The starting design was a 72-residue minibinder with three helices, modelled against the loops and neighbouring strands of a REJ domain-containing protein. All structures and binding outcomes here were computed, and none was measured.

Starting binder: PDIFDYLYMRVDSMGRSGLRALRRYVREQLRGVERRLRELERSGNEEERNYLREMRKIIREVIREIERRLNQ

Target: MSLLLLLSGTSTPVFAGSEDVVVENAWSRASIGVNRPGAAYMTVRNTGEDTVTLTGLTTPLAMMPEIHETKTNAEGVSSMAPAGEITIEPGQSVALKPGGLHAMLMKLQNPMIEGETFPLTLTFSDGGEVTVEVPILGIAARGPES

Predicted structure:
């Protein structure tokens, strides 16, 4: 008698895809006051089998967090614009780093003080969220470490 | 508006020891920014150079205002 009686019921999570997202190497730069946008950086890795779409950011630190992209035209002139939604294929990563994609923290509620951390929540099209604690480094920092 | 209110919260409420601590911090940050700008001189990383030049300008303004207040 083959008894496949019970695959014991482990419930499948409601969020398919975003549960497999890992945020790595999060960091940010200290600000001078609140009158300029802050910036945060990280790598967002999709370890799962489904395509995920990063749709937004939230944080208590800023009223208008957005993902922006620096684009350089054929004349070498750079401009910055909202990147919109970011699609990450299975097994792939997207880097937010200086000179590329970045989390722009517009309308800061408090200064970003070196040595402190803040929560940043990534929201996905499947309704899931991933929250990371982001360390604040110096104004000229290049990353959390070499 | 006062540059400190604009760039740093309520700097106008800082005592003299607070202003000296802020000066030390922003002077250290300025040295880091200037070092990084030298490393990036003539590189293709235009966005980073522009960011650092703007930070250098702002930090220099903050330092001038701190020193003005400390010399009163």
């Amino acid at each position: 008698m083959s008894l496949l009686l019970l695959l014991s019921g482990t419930s499948t999570p409601v969020f398919a895809g975003s549960e497999d997202v890992v945020v790595e190497n999060a960091w940010s730069r200290a600000s001078i006051g609140v009158n300029r946008p802050g910036a945060a950086y990280m790598t967002v890795r999709n370890t799962g089998e489904d395509t995920v779409t990063l749709t937004g950011l939230t944080t208590p630190l800023a009223m208008m967090p957005e993902i922006h992209e620096t684009k350089t035209n054929a004349e070498g002139v750079s401009s910055m614009a909202p990147a919109g939604e970011i699609t990450i294929e299975p097994g792939q990563s997207v880097a937010l780093k200086p000179g590329g994609l970045h989390a722009m923290l517009m309308k800061l509620q408090n200064p970003m003080i070196e040595g402190e951390t803040f929560p940043l929540t990534l929201t996905f099209s499947d309704g899931g969220e991933v929250t990371v604690e982001v360390p604040i480094l110096g104004i000229a920092a290049r990353g959390p470490e070499s | 508006p006062d540059i400190f209110d604009y760039l740093y919260m309520r700097v106008d409420s800082m005592g003299r020891s607070g202003l000296r601590a802020l000066r030390r911090y922003v002077r250290e940050q300025l040295r880091g920014v200037e070092r990084r700008l030298r490393e990036l001189e003539r590189s293709g990383n235009e966005e980073e150079r522009n960011y650092l030049r703007e930070m250098r300008k702002i930090i220099r303004e903050v330092i001038r205002e701190i020193e003005r207040r400390l010399n009163q």

From the binder's helix 1, Y6 rested on target N35 and L7 on target I32. In helix 2, Y25 and Q29 hydrogen-bonded to target E114, and Q29 also reached the backbone of target I139. Helix 3 set E47 against target T70, E48 and Y51 against target R29, E54 and M55 against target R36, and I58 and I59 against target I32. Each variant was built on the best design so far, the parent sequence.

Against the target, the Y6R form was predicted to perform far better than the starting design. Arginine lay against target N35 as tyrosine had, and its backbone added a hydrogen bond there, suggesting that helix 1 sat better on this loop. E46 and E47 also gained hydrogen bonds, to target S78 and H102 respectively. Y6R was carried forward.

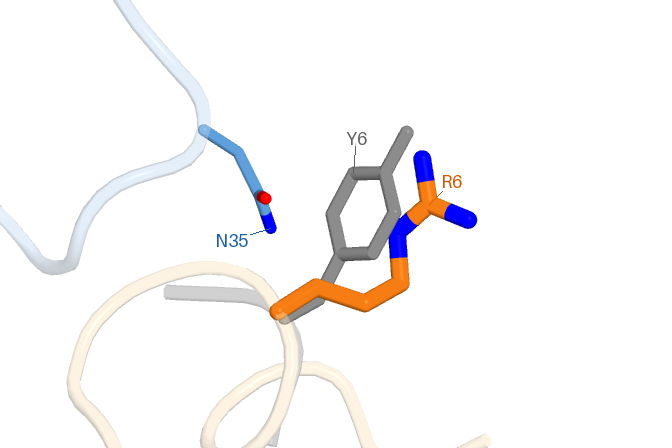
Y6R beside target N35, with the old side chain gray, the new one orange and the target blue. In every panel, a dashed line is a polar contact in that particular model; the text follows the consensus of the predictions, so the two can differ.

The short version for L40V: worse predicted binding. Neither side chain at this helix 2 position held a lasting contact with the target. Elsewhere, E46 lost its hydrogen bonds to target S78, and Y25 shifted to the backbone of target E114. The smaller valine may have altered packing between the helices, and L40 was kept.

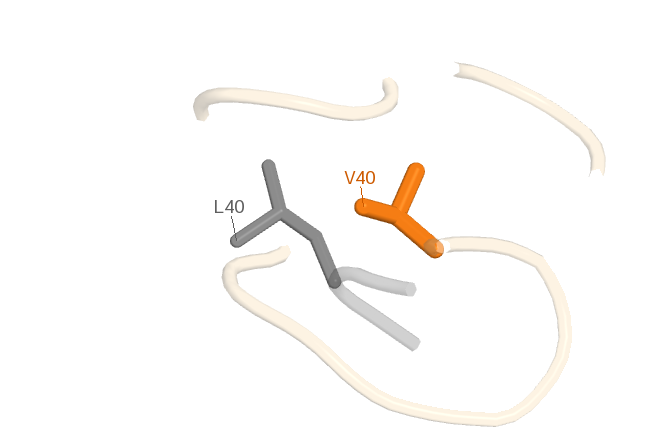
L40V, with no target residue near enough to draw.

With R6Y/Q29I/I58L/I59L, the binder ranked far below the parent sequence in the predictions. No reliable pose emerged. The swaps undid Y6R, removed the amide that bonded to target E114 and I139, and reshaped side chains on target I32. Any of these could have contributed.

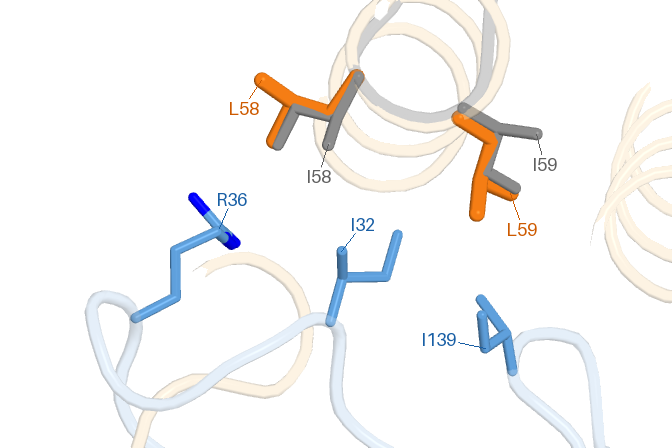
I58L and I59L laid onto the parent pose, near target I32, R36 and I139.

Relative to the parent sequence, L7T/M9F/E54Q/I58W made the modelled interaction neither stronger nor weaker. T7 gave up leucine's packing on target I32, but F9 and W58 both lay against that residue, and W58 hydrogen-bonded to its backbone. Position 54 only grazed target R36, before and after. Gains and losses may have cancelled, and the swaps were not kept.

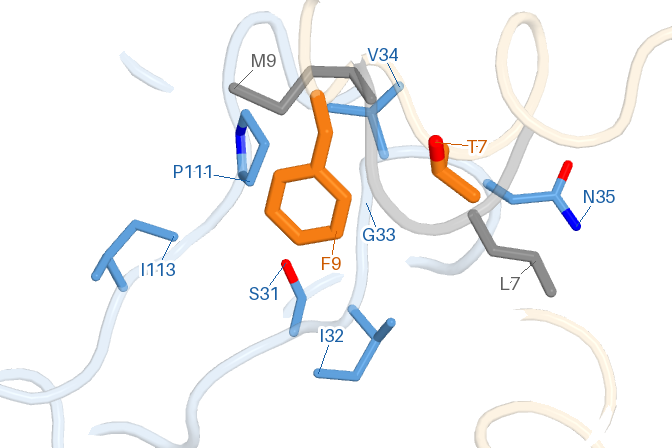
L7T and M9F among target S31 through N35, P111 and I113.

The R6S/Y8H/Y51E form was predicted to perform far worse than the parent sequence. Its placement on the target was uncertain. Y8, in the loop after helix 1, had made only glancing contacts, so the likelier costs were losing R6 from target N35, or Y51 from target R29 and the I139 backbone.

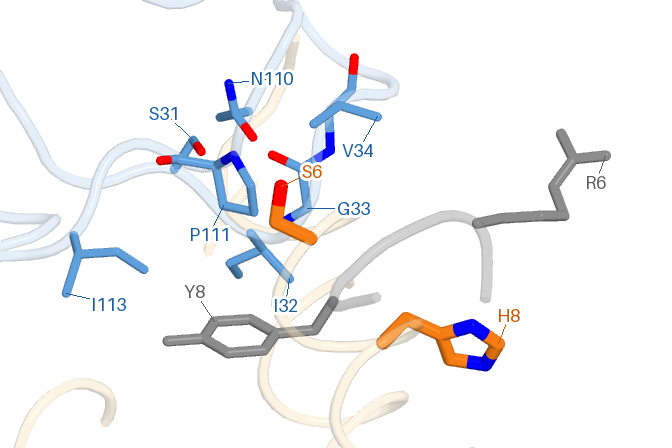
R6S and Y8H laid onto the parent pose, near target S31 through V34, N110, P111 and I113.

For L7I/Y51D/E54K, the short version was far worse predicted binding. There was no dependable pose to inspect. Aspartate lacked the reach of Y51, lysine brought a positive charge near target R36, and isoleucine changed the shape presented to target I32, but these possible costs could not be separated.

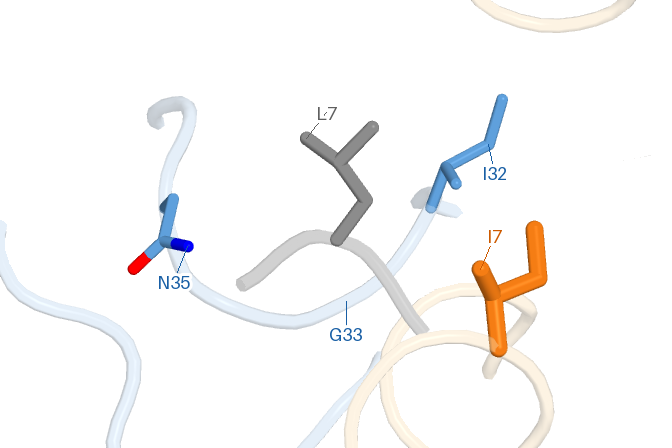
L7I laid onto the parent pose, beside target I32, G33 and N35.

With R6Y/Y51E/I58F, the binder fell far below the parent sequence in computed rank. The complex could not be modelled with confidence. Reversing Y6R probably contributed, although the variant also took the ring off target R29 and put a bulkier residue at a position facing target I32.

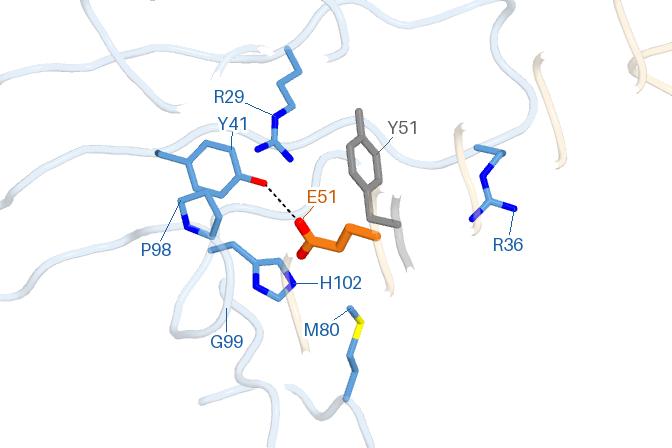
Y51E with target residues including R29, R36, M80 and H102.

Compared with the parent sequence, M9V/Y25K/N45Y/L52W made the predicted interaction far weaker. No convincing pose resulted. The loop residues M9 and N45 had lacked stable target contacts, whereas Y25 had bonded to target E114 and L52 had rested on target A140. Losing the tyrosine and crowding that alanine with tryptophan were both plausible causes.

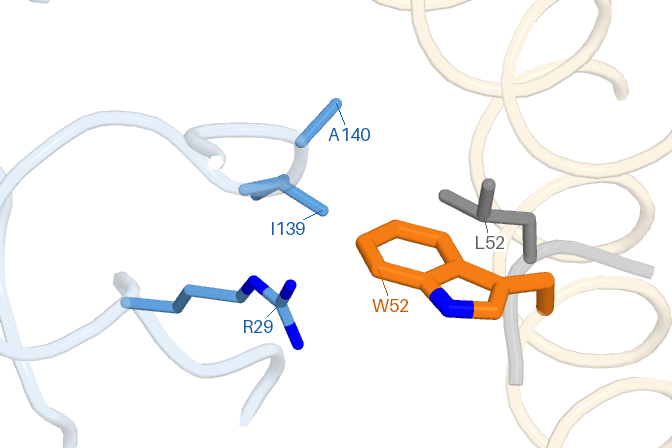
L52W near target R29, I139 and A140.

Against the target, the E39P/E47L/I58L/V62I form was computed to fare far worse than the parent sequence. Its pose was unresolved. Proline could not keep the salt bridge from E39 to target R142 and may have distorted helix 2. Nor could leucine replace the hydrogen bonds from E47 to target T70, H102 and G99.

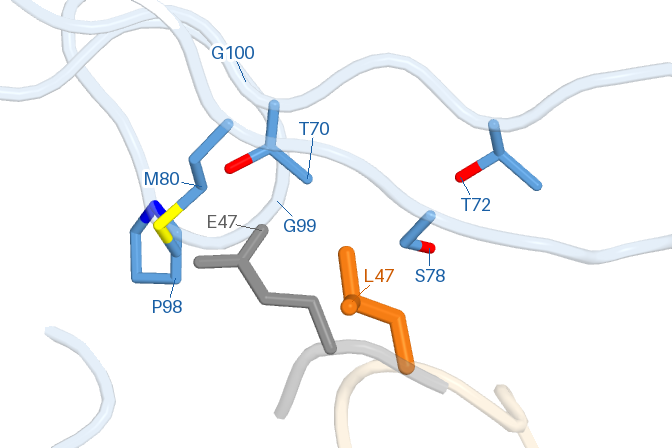
E47L with target residues including T70, S78, M80 and G99.

The short version for R6Y/L7F/E46L/Y51H: far worse predicted binding. The binder could not be placed reliably. All the replaced residues had touched the target, R6 and L7 along its I32 to N35 loop, E46 at its S78, and Y51 at its R29 and I139, so the cost may have been shared.

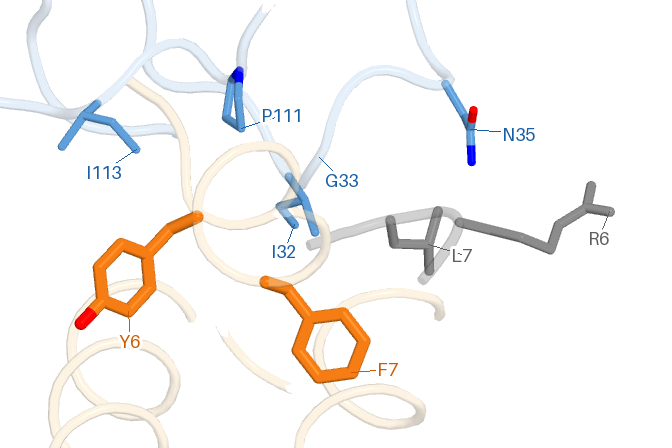
L7F and R6Y laid onto the parent pose, near target I32, G33, N35, P111 and I113.

With Y8D/E46T/M55E, the binder was predicted to rank above the parent sequence. E55 kept methionine's packing on target I139 and added a salt bridge to target R36. D8 settled against target V34, where L7 gained a backbone hydrogen bond, while T46 gave up the bonds to target S78. The gains apparently outweighed the losses, though no single swap could be credited. All three were carried forward.

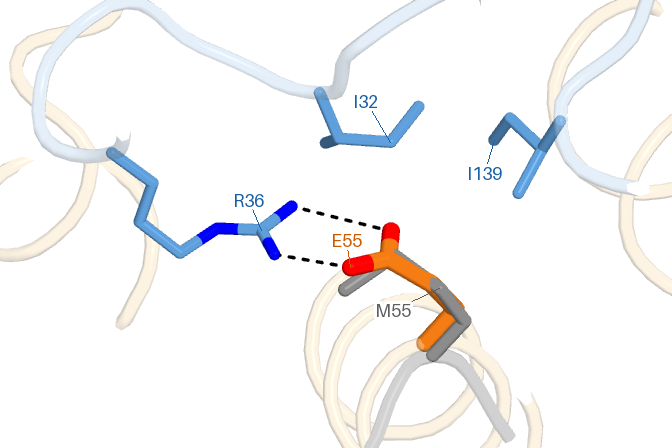
M55E beside target I32, R36 and I139.

Relative to the parent sequence, E28R left the computed interaction about the same. Glutamate at this helix 2 position had no regular partner on the target, whereas arginine formed a salt bridge with target E114. The pair may have been too exposed to water to add much, and the parent sequence stayed unchanged.

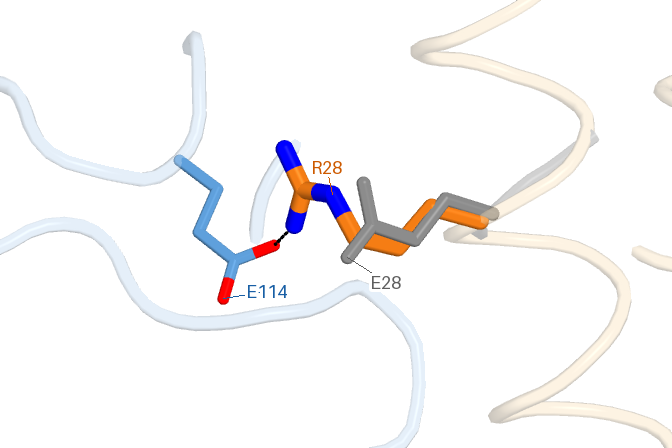
E28R next to target E114.

The Y25F/Q29M/E47D/Y51E form was predicted to perform far worse than the parent sequence. No trustworthy pose was found. The swaps removed the groups through which Y25, Q29 and Y51 had bonded to the target backbone at E114 and I139, and shortened the acid that reached target T70. Each was a plausible cost.

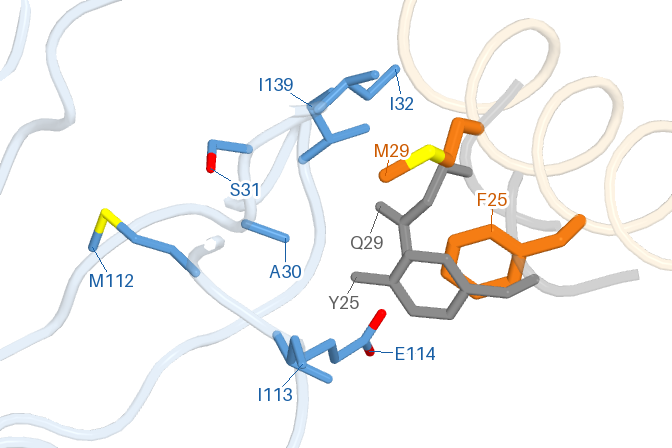
Q29M and Y25F with target residues including I32, I113, E114 and I139.

For E55D, the short version was far worse modelled binding. The pose became uncertain although the charge was unchanged. Aspartate, one carbon shorter, probably could not both pair with target R36 and cover target I139 as glutamate had.

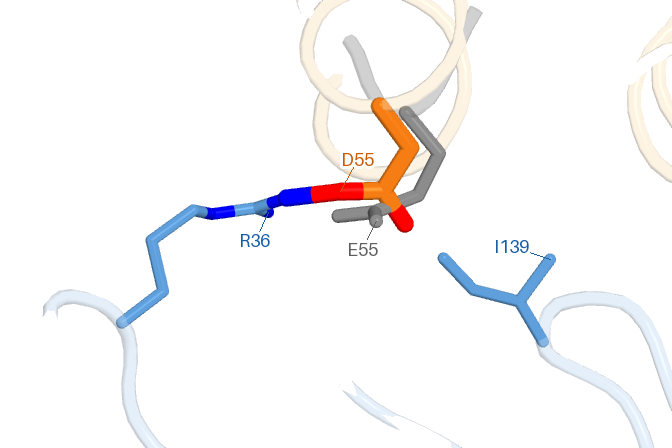
E55D near target R36 and I139.

With Y25V, the binder ranked far below the parent sequence in the predictions. Tyrosine had lain against target I113 and bonded to the backbone of target E114, and valine did neither. Nearby, Q29 lost its hydrogen bonds to target E114 and I139, and V33 came off target I139, suggesting that the ring helped seat this stretch of helix 2.

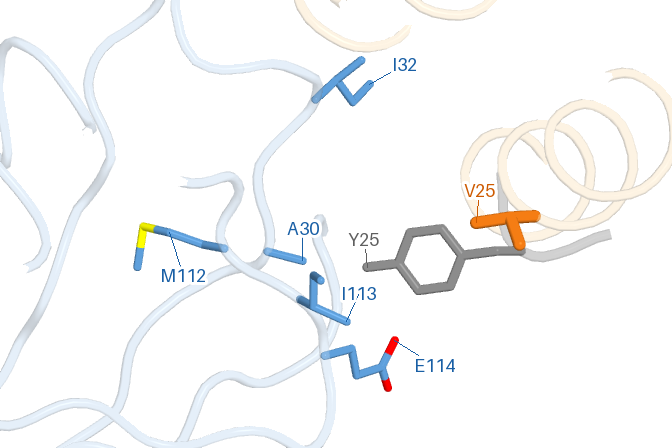
Y25V among target A30, I32, M112, I113 and E114.

Relative to the parent sequence, Y51E alone made the predicted interaction far weaker. The ring's packing on target R29 and the hydrogen bond to the backbone of target I139 both disappeared, and glutamate found no lasting partner. This loss may also have hurt the earlier variants that replaced Y51.

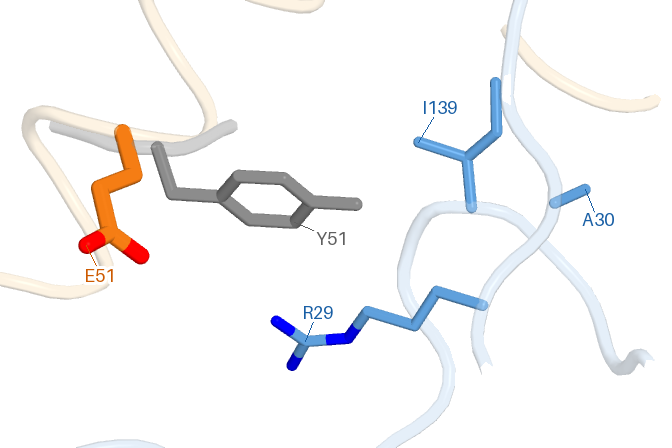
Y51E beside target R29, A30 and I139.

Against the target, the D8G/V26Y/E28R/E55M form was computed to perform better than the parent sequence. G8 traded packing on target V34 for a hydrogen bond between their backbones, perhaps helped by glycine's flexibility. Y26, in helix 2, lay against target I32, which valine had only brushed, and R28 paired with target E114. M55 gave up the salt bridge to target R36 but stayed on target I139. E28R alone had changed little, hinting that the other swaps or their combination mattered. All four were carried forward.

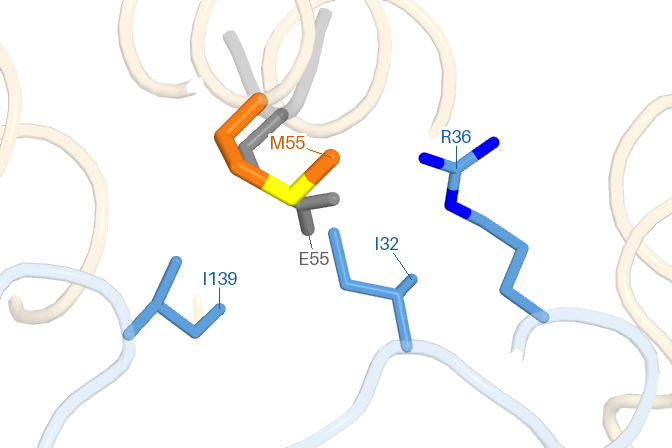
E55M near target I32, R36 and I139.

The short version for Y25E/Q29L/M55T: far worse predicted binding. E25 lost tyrosine's hold on target I113 and E114, and may have been repelled by the latter. L29 lacked glutamine's hydrogen bonds and only skimmed target I139. T55 still rested on that residue, so the helix 2 swaps were the likelier causes.

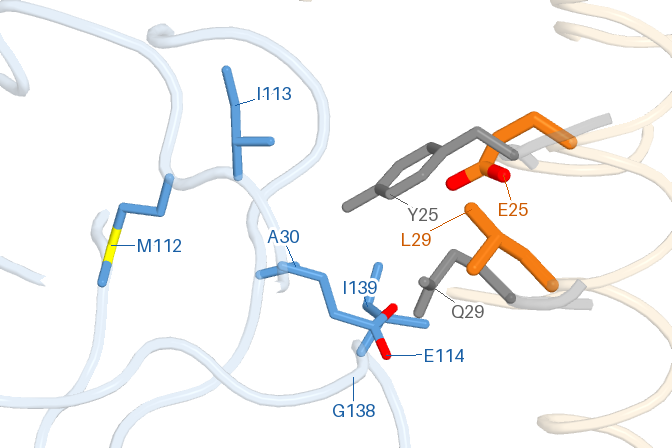
Y25E and Q29L with target residues including I113, E114, G138 and I139.

With Y51E in this background, the binder was predicted to rank below the parent sequence. Glutamate now formed a salt bridge with target R29, but that apparently did not repay the loss of tyrosine's packing there and its bond to the backbone of target I139. Y51 was kept.

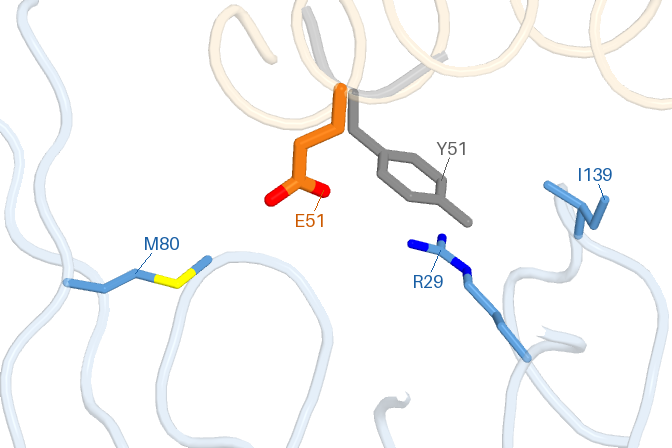
Y51E beside target R29, M80 and I139.

The best design overall differed from the start by Y6R/Y8G/V26Y/E28R/E46T. It ranked far above the start in predicted binding, and its interface was modelled with confidence.

Final binder: PDIFDRLGMRVDSMGRSGLRALRRYYRRQLRGVERRLRELERSGNTEERNYLREMRKIIREVIREIERRLNQ

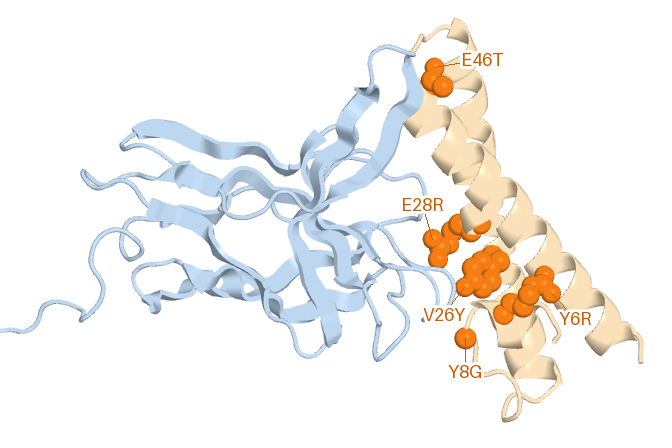
The whole final complex, with the target pale blue, the binder pale orange and side chains that differ from the start as orange spheres.

The predictions favored a binder that combined close packing with hydrogen bonds to the backbone of the target's loops. Single swaps gave the clearest support to arginine at position 6 beside target N35, tyrosine at 25 on target I113 and E114, and tyrosine at 51 between target R29 and I139. Position 55 suited a long side chain, methionine or glutamate, against target I139. Glutamine at 29 bridging target E114 and I139, glutamate at 47 on target T70, glycine at 8 along target V34, and Y26, I58 and I59 around target I32 were also favored, though varied only in combinations. The predictions argued against replacing Y25 or Y51 with small or acidic residues, shortening position 55 to aspartate, trimming L40 despite its lack of target contact, and counting on a new salt bridge alone to strengthen binding.